Designing a nanobody against a bacterial YdhG-like domain

How do you cover a greasy patch that has charges all around it? That is the problem posed by this site on a bacterial YdhG-like domain-containing protein, where helices and a short loop display leucines and phenylalanines among glutamates, lysine and arginine. All structures and binding effects described here are computed estimates, and none has been tested by experiment.

The target sequence is: MNPSQDKIESIDAYISQFPLDIQLILKKLRKVIKEAAPESSEKISYQMPTFVLNGNLVHFAAQKKHIGFYPTPSAIIAFEEALKDYKTSKGAIQFPFDKPIPYELVREIVLFRVAENKLK

The starting nanobody is: QVQLQESGGGLVQAGGSLRLSCAASGNIFRILLTGWYRQAPGKEREFVAGILYSGRTFYADSVKGRFTISRDNAKNTVYLQMNSLKPEDTAVYYCAVLASLSESDSYEELYWGQGTQVTVSS

The predicted pose of the binder on its target:
Amino acid sequence: MNPSQDKIESIDAYISQFPLDIQLILKKLRKVIKEAAPESSEKISYQMPTFVLNGNLVHFAAQKKHIGFYPTPSAIIAFEEALKDYKTSKGAIQFPFDKPIPYELVREIVLFRVAENKLK
Amino acid sequence: QVQLQESGGGLVQAGGSLRLSCAASGNIFRILLTGWYRQAPGKEREFVAGILYSGRTFYADSVKGRFTISRDNAKNTVYLQMNSLKPEDTAVYYCAVLASLSESDSYEELYWGQGTQVTVSS
């Protein structure tokens, strides 16, 4: 039993718990988010990778068959047309692993969230 | 420095139309996103419409189908065409630009215009 794996306190530690192919997806997702929000900081919140810029910016998590991306309800409403082919809920978007992850759409949503958070 | 100038506000009857303009000037390396926001008296400022560097547009639910955002890159100007106006659209409308000022892209800054008043009478 490795006690350090019971406490995920960094995005690096979070990513390391997954198979190599998933790790590559998560690393690229993290990179795209950081490039869109270079002033953001990283933490773990709700047991998920979390980016912070004047409050919580976005979260993501790897699920069994998809990425859960959590950009807030306002982003999902604003990007409704671009998200029409993805499963969404009030605050979450599912990006299936068996399809290419739409990294440019992620970048755009993060920029919207950066602008929204800088308003405050 | 970056400066934004809104124009095109005014008084209009319900059902009417207005076109707002936001002209950006100054030392800008790259505009990442331009947005329109509005604030009615006693209310929080709310998002209205935006256009990204990619040309993708997005809208608040309350204005979808009635408002259209567009961009003229030659003039560094963004427009908000507001059709089928309602009294609830009465607010000061602000243009905001998320921009980087250098190639390094290590810092993104949000700039605001002074606002333009839109008043929709019933």
């Amino acid at each position: 039993m490795n006690p350090s794996q019971d406490k995920i306190e960094s995005i690096d530690a979070y990513i390391s718990q997954f198979p190599l192919d998933i790790q590559l997806i998560l690393k690229k997702l993290r990179k795209v988010i950081k490039e869109a929000a270079p002033e953001s900081s990283e933490k773990i919140s709700y047991q998920m990778p979390t980016f912070v810029l004047n409050g919580n910016l976005v979260h993501f998590a790897a699920q069994k068959k998809h990425i859960g991306f959590y950009p807030t309800p306002s982003a999902i409403i604003a990007f409704e047309e671009a998200l029409k082919d993805y499963k969404t809920s009030k605050g979450a978007i599912q990006f299936p692993f068996d399809k290419p992850i739409p990294y440019e759409l992620v970048r755009e949503i993060v920029l919207f969230r950066v602008a929204e958070n800088k308003l405050k | 420095q970056v400066q934004l100038q809104e124009s095109g506000g005014g008084l209009v009857q319900a059902g009417g139309s207005l076109r707002l303009s936001c002209a950006a000037s100054g030392n800008i390396f790259r505009i990442l996103l331009t947005g329109w926001y509005r604030q009615a008296p006693g209310k929080e400022r709310e998002f209205v419409a935006g256009i990204l560097y990619s040309g993708r547009t997005f809208y608040a639910d309350s204005v979808k189908g009635r408002f259209t955002i567009s961009r003229d890159n030659a003039k560094n100007t963004v427009y908000l065409q507001m059709n089928s106006l309602k009294p609830e659209d009465t607010a000061v409308y602000y243009c905001a630009v998320l921009a980087s000022l250098s190639e390094s892209d290590s810092y993104e800054e949000l700039y605001w215009g002074q606002g333009t008043q839109v008043t929709v009478s019933s």

Residues are numbered sequentially along each chain, without an antibody numbering scheme. The binder's CDR2 loop lies near target F79, E108 and L111, while CDR3 reaches target P38, E39, K118 and L119. Each mutant is compared with the parent sequence, meaning the best design up to that point.

1. What does R56N do to a CDR2 arginine that lies against target F79 and A82 and forms a salt bridge with target E108? The mutant ranks far worse and is dropped. It yields no reliable bound structure, so its contacts are unknown, but short, neutral asparagine probably cannot replace arginine's reach and charge.

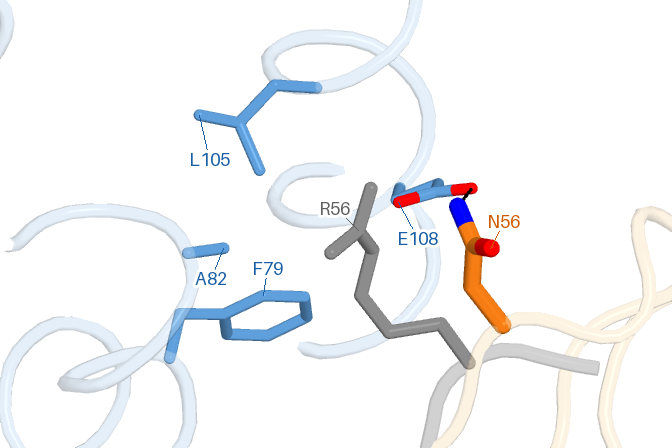
Binder R56N is shown with the old side chain in gray, the new one in orange, and target F79, A82, L105 and E108 in blue. The close-ups each come from a single predicted structure, whose polar contacts are dashed; only those that persist from model to model count as bonds in the text.

2. Binder Y53 hydrogen-bonds to target E104 and R107 and touches L111, while binder D105 only grazes target P38. How do Y53F and D105I fare together? They rank worse, and the parent sequence stands. The phenylalanine rests against target R107 and L111 without the hydrogen bonds, and the isoleucine finds no lasting partner. The missing hydroxyl is the likely cost, although D105I may contribute.

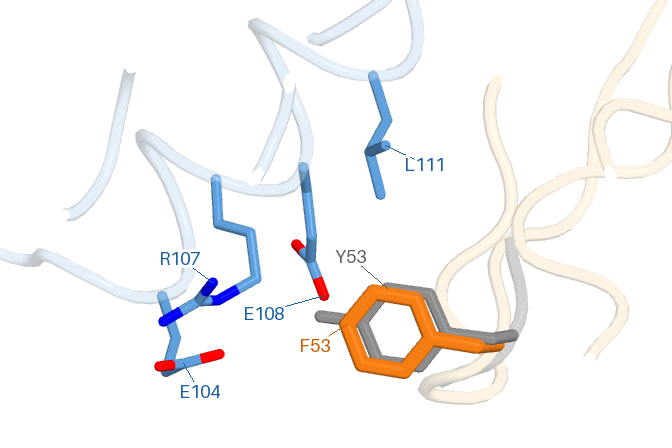
Binder Y53F is shown with target E104, R107, E108 and L111.

3. In CDR3, binder Y107 leans on target E39. What happens when Y107A removes its ring? The ranking is about the same, and tyrosine stays. Alanine hardly reaches target E39, and binder E109 now sits near that like charge. The ring apparently adds little to predicted binding.

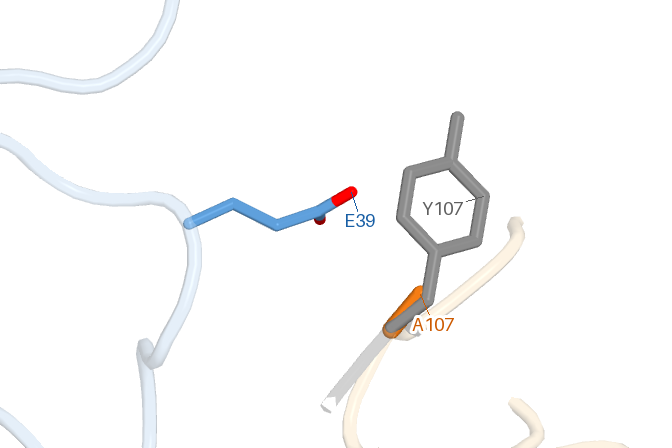
Binder Y107A is shown beside target E39.

4. Binder E108 touches target P38, lies near target E39 and hydrogen-bonds through its backbone to target K118. What comes of exchanging acid for amide with E108Q? This mutant ranks better and becomes the parent sequence. Glutamine keeps the P38 and K118 contacts and adds a hydrogen bond to the backbone of target A36, while binder L98 gains contact with K118. In this setting, the new bond and relief from charge repulsion are both plausible reasons.

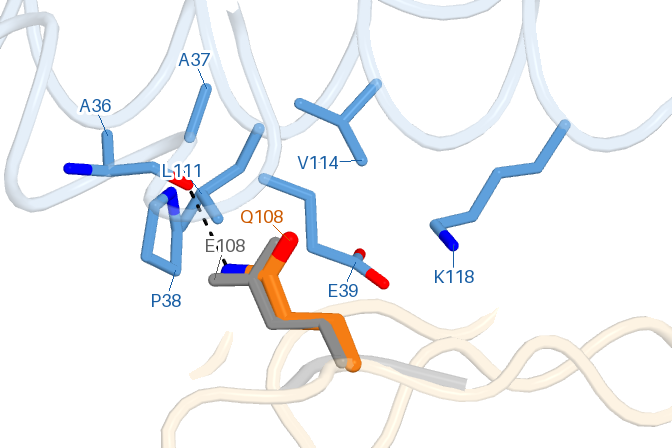
Binder E108Q is shown with target residues including A36, P38, E39 and K118.

5. What if R56V and Q108Y replace both that glutamine and the arginine that meets target F79 and E108? The pair ranks far worse and is discarded. Valine only brushes the arginine's partners, and tyrosine lies against target A36, P38 and L111 without the bond to A36. Binder Y53 also loses target E104 and L111, and binder L33 loses target F112. The broken salt bridge is a likely cause, but either mutation could do harm.

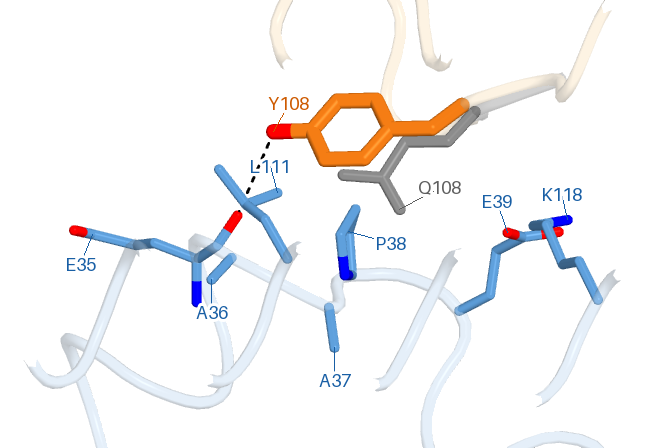
Binder Q108Y is shown with target residues including A36, P38, L111 and K118.

6. Binder L52 sits against target F79, E108 and L111, and binder F58 against target A78 and F112. Where do L52H and F58L leave the design? It ranks about level with the parent sequence, so neither is kept. Histidine gives up target L111 but bonds to the backbone of target E108, and leucine meets target F79 and F112. Binder L33 and L98 lose target F112 and K118, respectively. Gains and losses may roughly cancel.

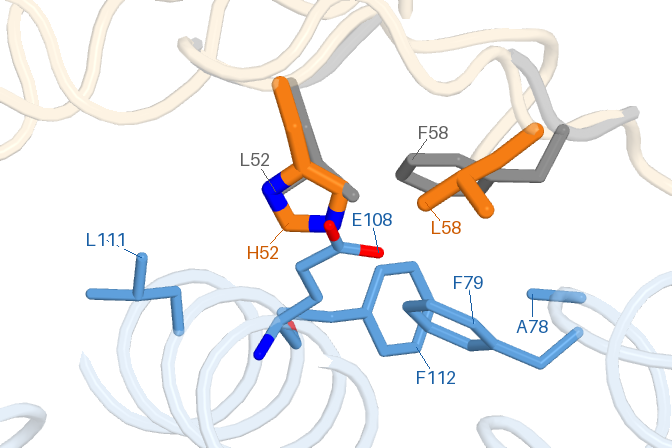
Binder L52H and F58L are shown with target A78, F79, E108, L111 and F112.

7. How does F58V, at the ring touching target A78 and F112, combine with S106P, at a serine that skims target P38 and E39? The result ranks better, and both mutations enter the parent sequence. Valine contacts target A78 and F79, proline nestles against target P38, and binder D61 and K64 engage target I77. Binder L33 and L52 lose target F112 and L111, respectively. Proline may steady CDR3 and the smaller valine may let the framework settle closer, but their shares cannot be separated.

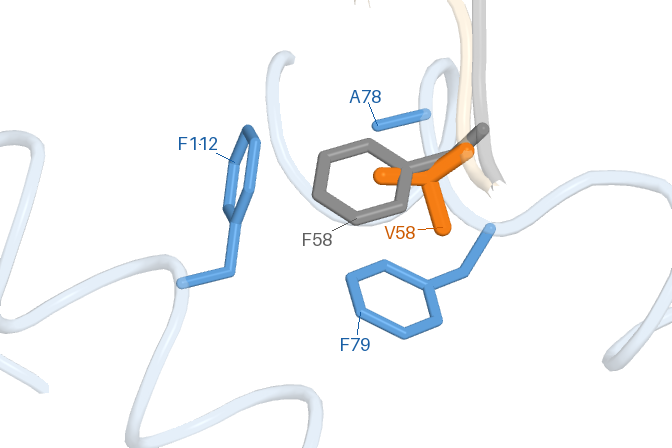
Binder F58V is shown with target A78, F79 and F112.

8. Binder L52 now rests only on target E108. Does enlarging it with L52F matter? The ranking hardly moves, and leucine remains. The ring reaches target F79, E108, L111 and F112, while binder R56 loses target A82 and binder D61 loses target I77. Extra packing in one place seems to be offset elsewhere.

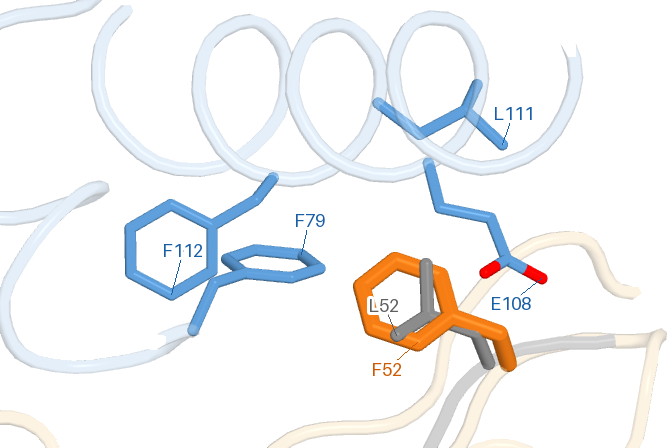
Binder L52F is shown with target F79, E108, L111 and F112.

9. Binder S100 has no regular partner, whereas binder Q108 engages target A36, P38 and K118. What follows from S100I with Q108E? The mutant ranks about the same and is not adopted. Isoleucine also finds no partner, glutamate lacks the bond to target A36, and binder P106 parts from target P38. The contacts do not explain why these losses cost so little, so glutamine's earlier advantage may depend on the surrounding sequence.

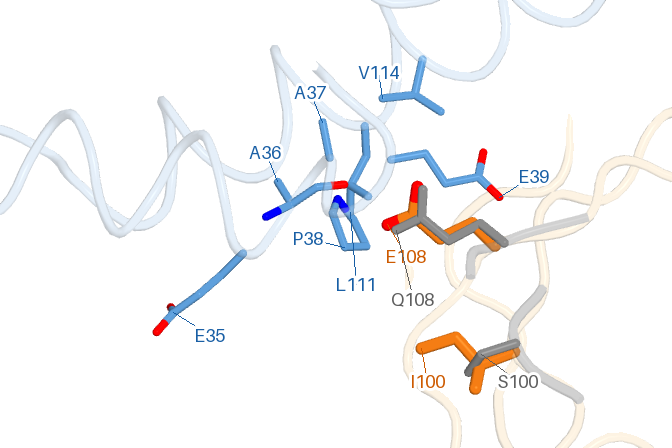
Binder Q108E and S100I are shown with target residues including A36, P38 and E39.

10. Binder L52 and R56 both touch target E108, and the arginine also covers target F79 and A82. What is the effect of L52Y with R56N? It ranks far worse, leaving the parent sequence in place. Tyrosine adds target F79 and L111 and a bond to the backbone of target E108, and asparagine hydrogen-bonds to the same glutamate. However, the salt bridge is gone, and binder Y53 and V58 lose some packing. As with the other replacements of R56, this suggests that a long, positive side chain is hard to do without.

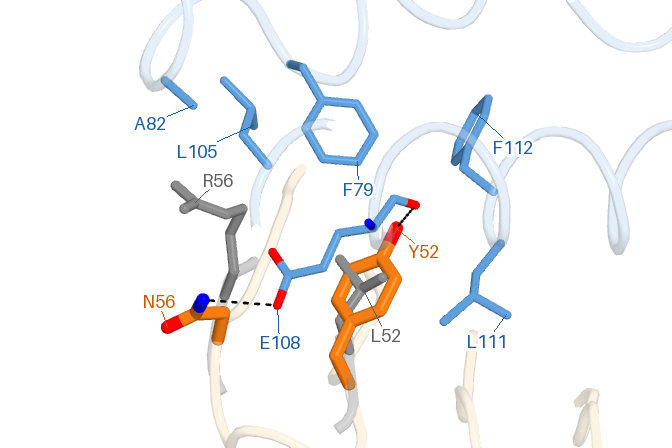
Binder L52Y and R56N are shown with target residues including F79, A82, E108 and L111.

11. Binder V58 touches target A78 and F79, and binder Q108 bonds to the backbone of target A36. How does the site take V58F and Q108Y? The mutant ranks far worse and is set aside. Phenylalanine adds target F112, and tyrosine trades the A36 bond for packing against target A36 and L111. Among other shifts, binder E109 gains a salt bridge to target K118 and binder P106 loses target P38. Both mutants carrying Q108Y fall sharply, hinting that the ring is too bulky here, though neither isolates it.

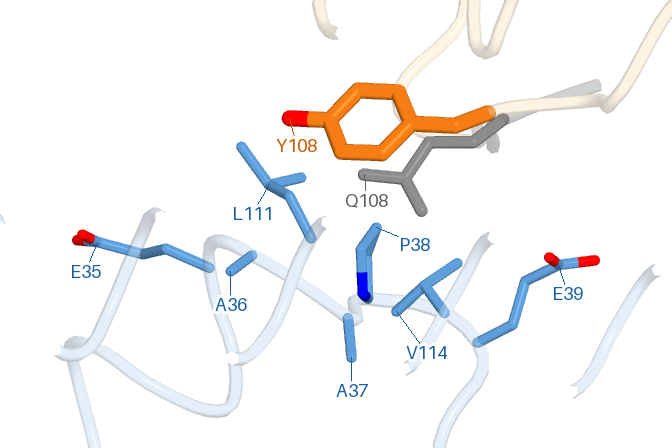
Binder Q108Y is shown with target residues including A36, P38, E39 and L111.

12. Binder S54 hydrogen-bonds to target E108, and binder Y59 lightly touches target I77 and A78. What if S54F and Y59F make both phenylalanine? This ranks worse, and neither is retained. Binder F59 makes a backbone-to-backbone bond with target A78, but F54 has no persistent contact, and binder Y53 pulls away from target E108 and L111. Losing serine's small hydrogen-bond donor is the likelier problem.

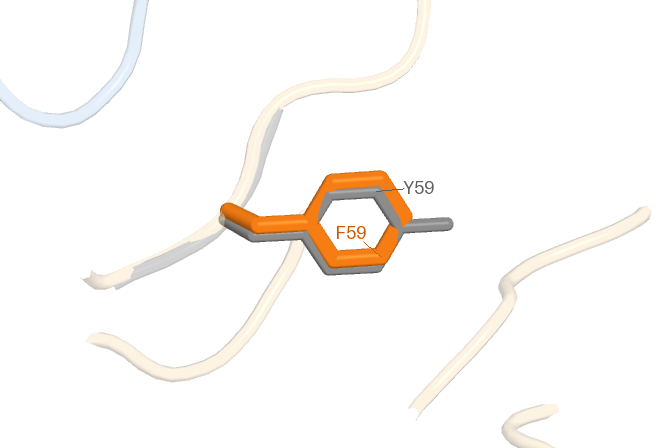
Binder Y59F is shown alone, with no target residue near enough to draw.

13. With binder L52 against target E108 and binder Y107 against target E39, what do L52F and Y107R do together? They rank better and are carried into the parent sequence. Phenylalanine spans target F79, E108 and L111, and arginine lies along target E39. Binder Y53 gains a hydrogen bond to target R107, while binder R56 loses target A82. Since L52F alone makes little difference to the same parent, Y107R appears to matter, by itself or with the ring. Attraction to the glutamate is plausible, although no salt bridge appears.

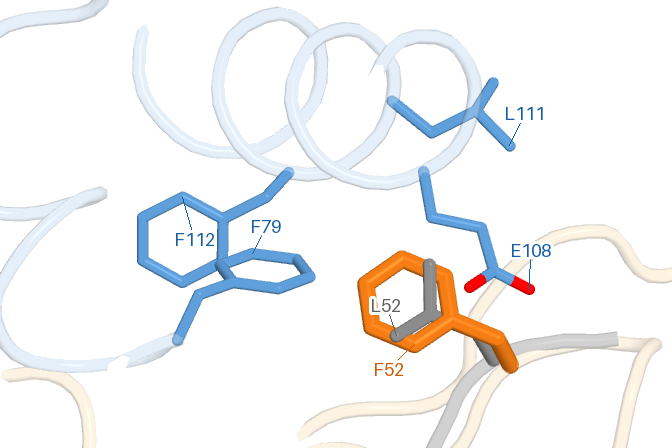
Binder L52F is shown among target F79, E108, L111 and F112.

14. In CDR1, binder L33 makes only glancing contact with target L111, F112 and A115. Does moving its branch point with L33I register? The mutant ranks much as the parent sequence does, and leucine is kept. Isoleucine settles against target L111, but binder Y53 loses its bond to target R107 and binder L98 leaves target K118, perhaps an even exchange.

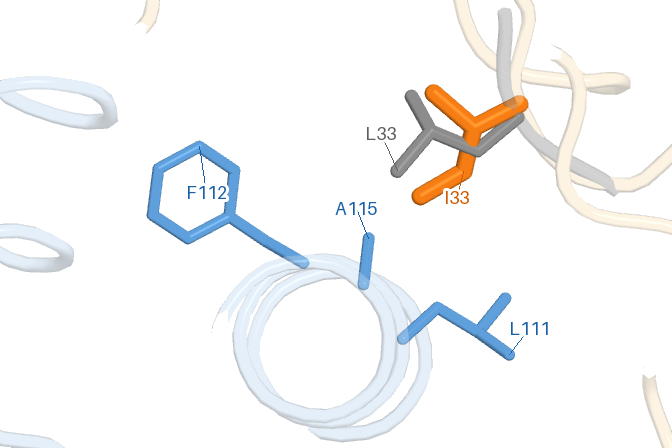
Binder L33I is shown with target L111, F112 and A115.

15. What about L33Y at that same loosely engaged leucine, together with L110H at one that covers target K118 and L119? The pair ranks worse and is not kept. Tyrosine meets target A115, histidine retains both neighbors, and binder F52 and V58 reach target F112. Yet binder Y53 loses its bonds to target E104 and R107 and its contact with target E108. The larger residue may displace CDR2, or polar histidine may suit its greasy surroundings less well.

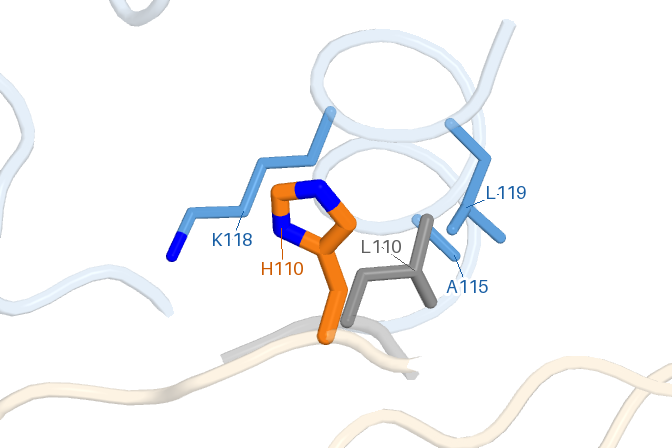
Binder L110H is shown with target A115, K118 and L119.

The best design carries L52F, F58V, S106P, Y107R and E108Q. It ranks far better than the starting nanobody, and its interface is predicted with confidence.

Its sequence is: QVQLQESGGGLVQAGGSLRLSCAASGNIFRILLTGWYRQAPGKEREFVAGIFYSGRTVYADSVKGRFTISRDNAKNTVYLQMNSLKPEDTAVYYCAVLASLSESDPRQELYWGQGTQVTVSS

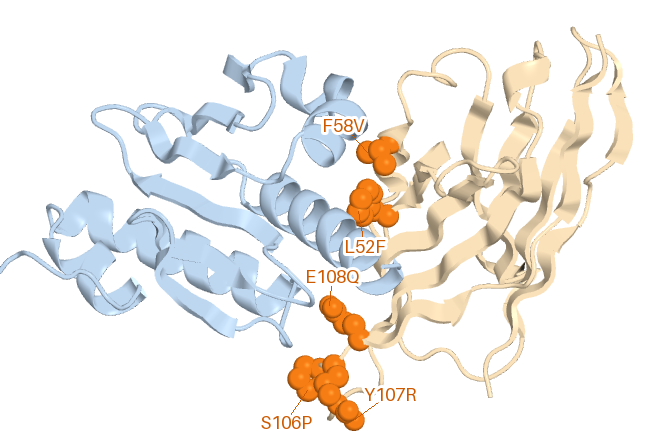
The final complex is shown with the target in pale blue, the binder in pale orange, and side chains that differ from the start as orange spheres.

So what does this target want? The predictions favor a polar CDR2 cluster, with arginine at binder 56 and serine at 54 holding target E108, and tyrosine at 53 bonding to target E104 and R107. Beside it they favor nonpolar packing around target F79, supplied by a compact valine at binder 58 and phenylalanine at the fairly tolerant position 52. Binder L32, Y37, F47, L98 and L110 cover the target helix from L111 to L119.

Against the target loop around P38 and E39, the favored binder combination is proline at 106, a positive side chain at 107 and a neutral amide at 108. The predictions argue most strongly against replacing binder R56. On evidence from paired mutations only, they also discourage tyrosine at binder 108, losing the hydroxyls at 53 or 54, and combining L33Y with L110H. Added bulk often makes new contacts here without improving predicted binding, especially when existing polar bonds are lost along the way.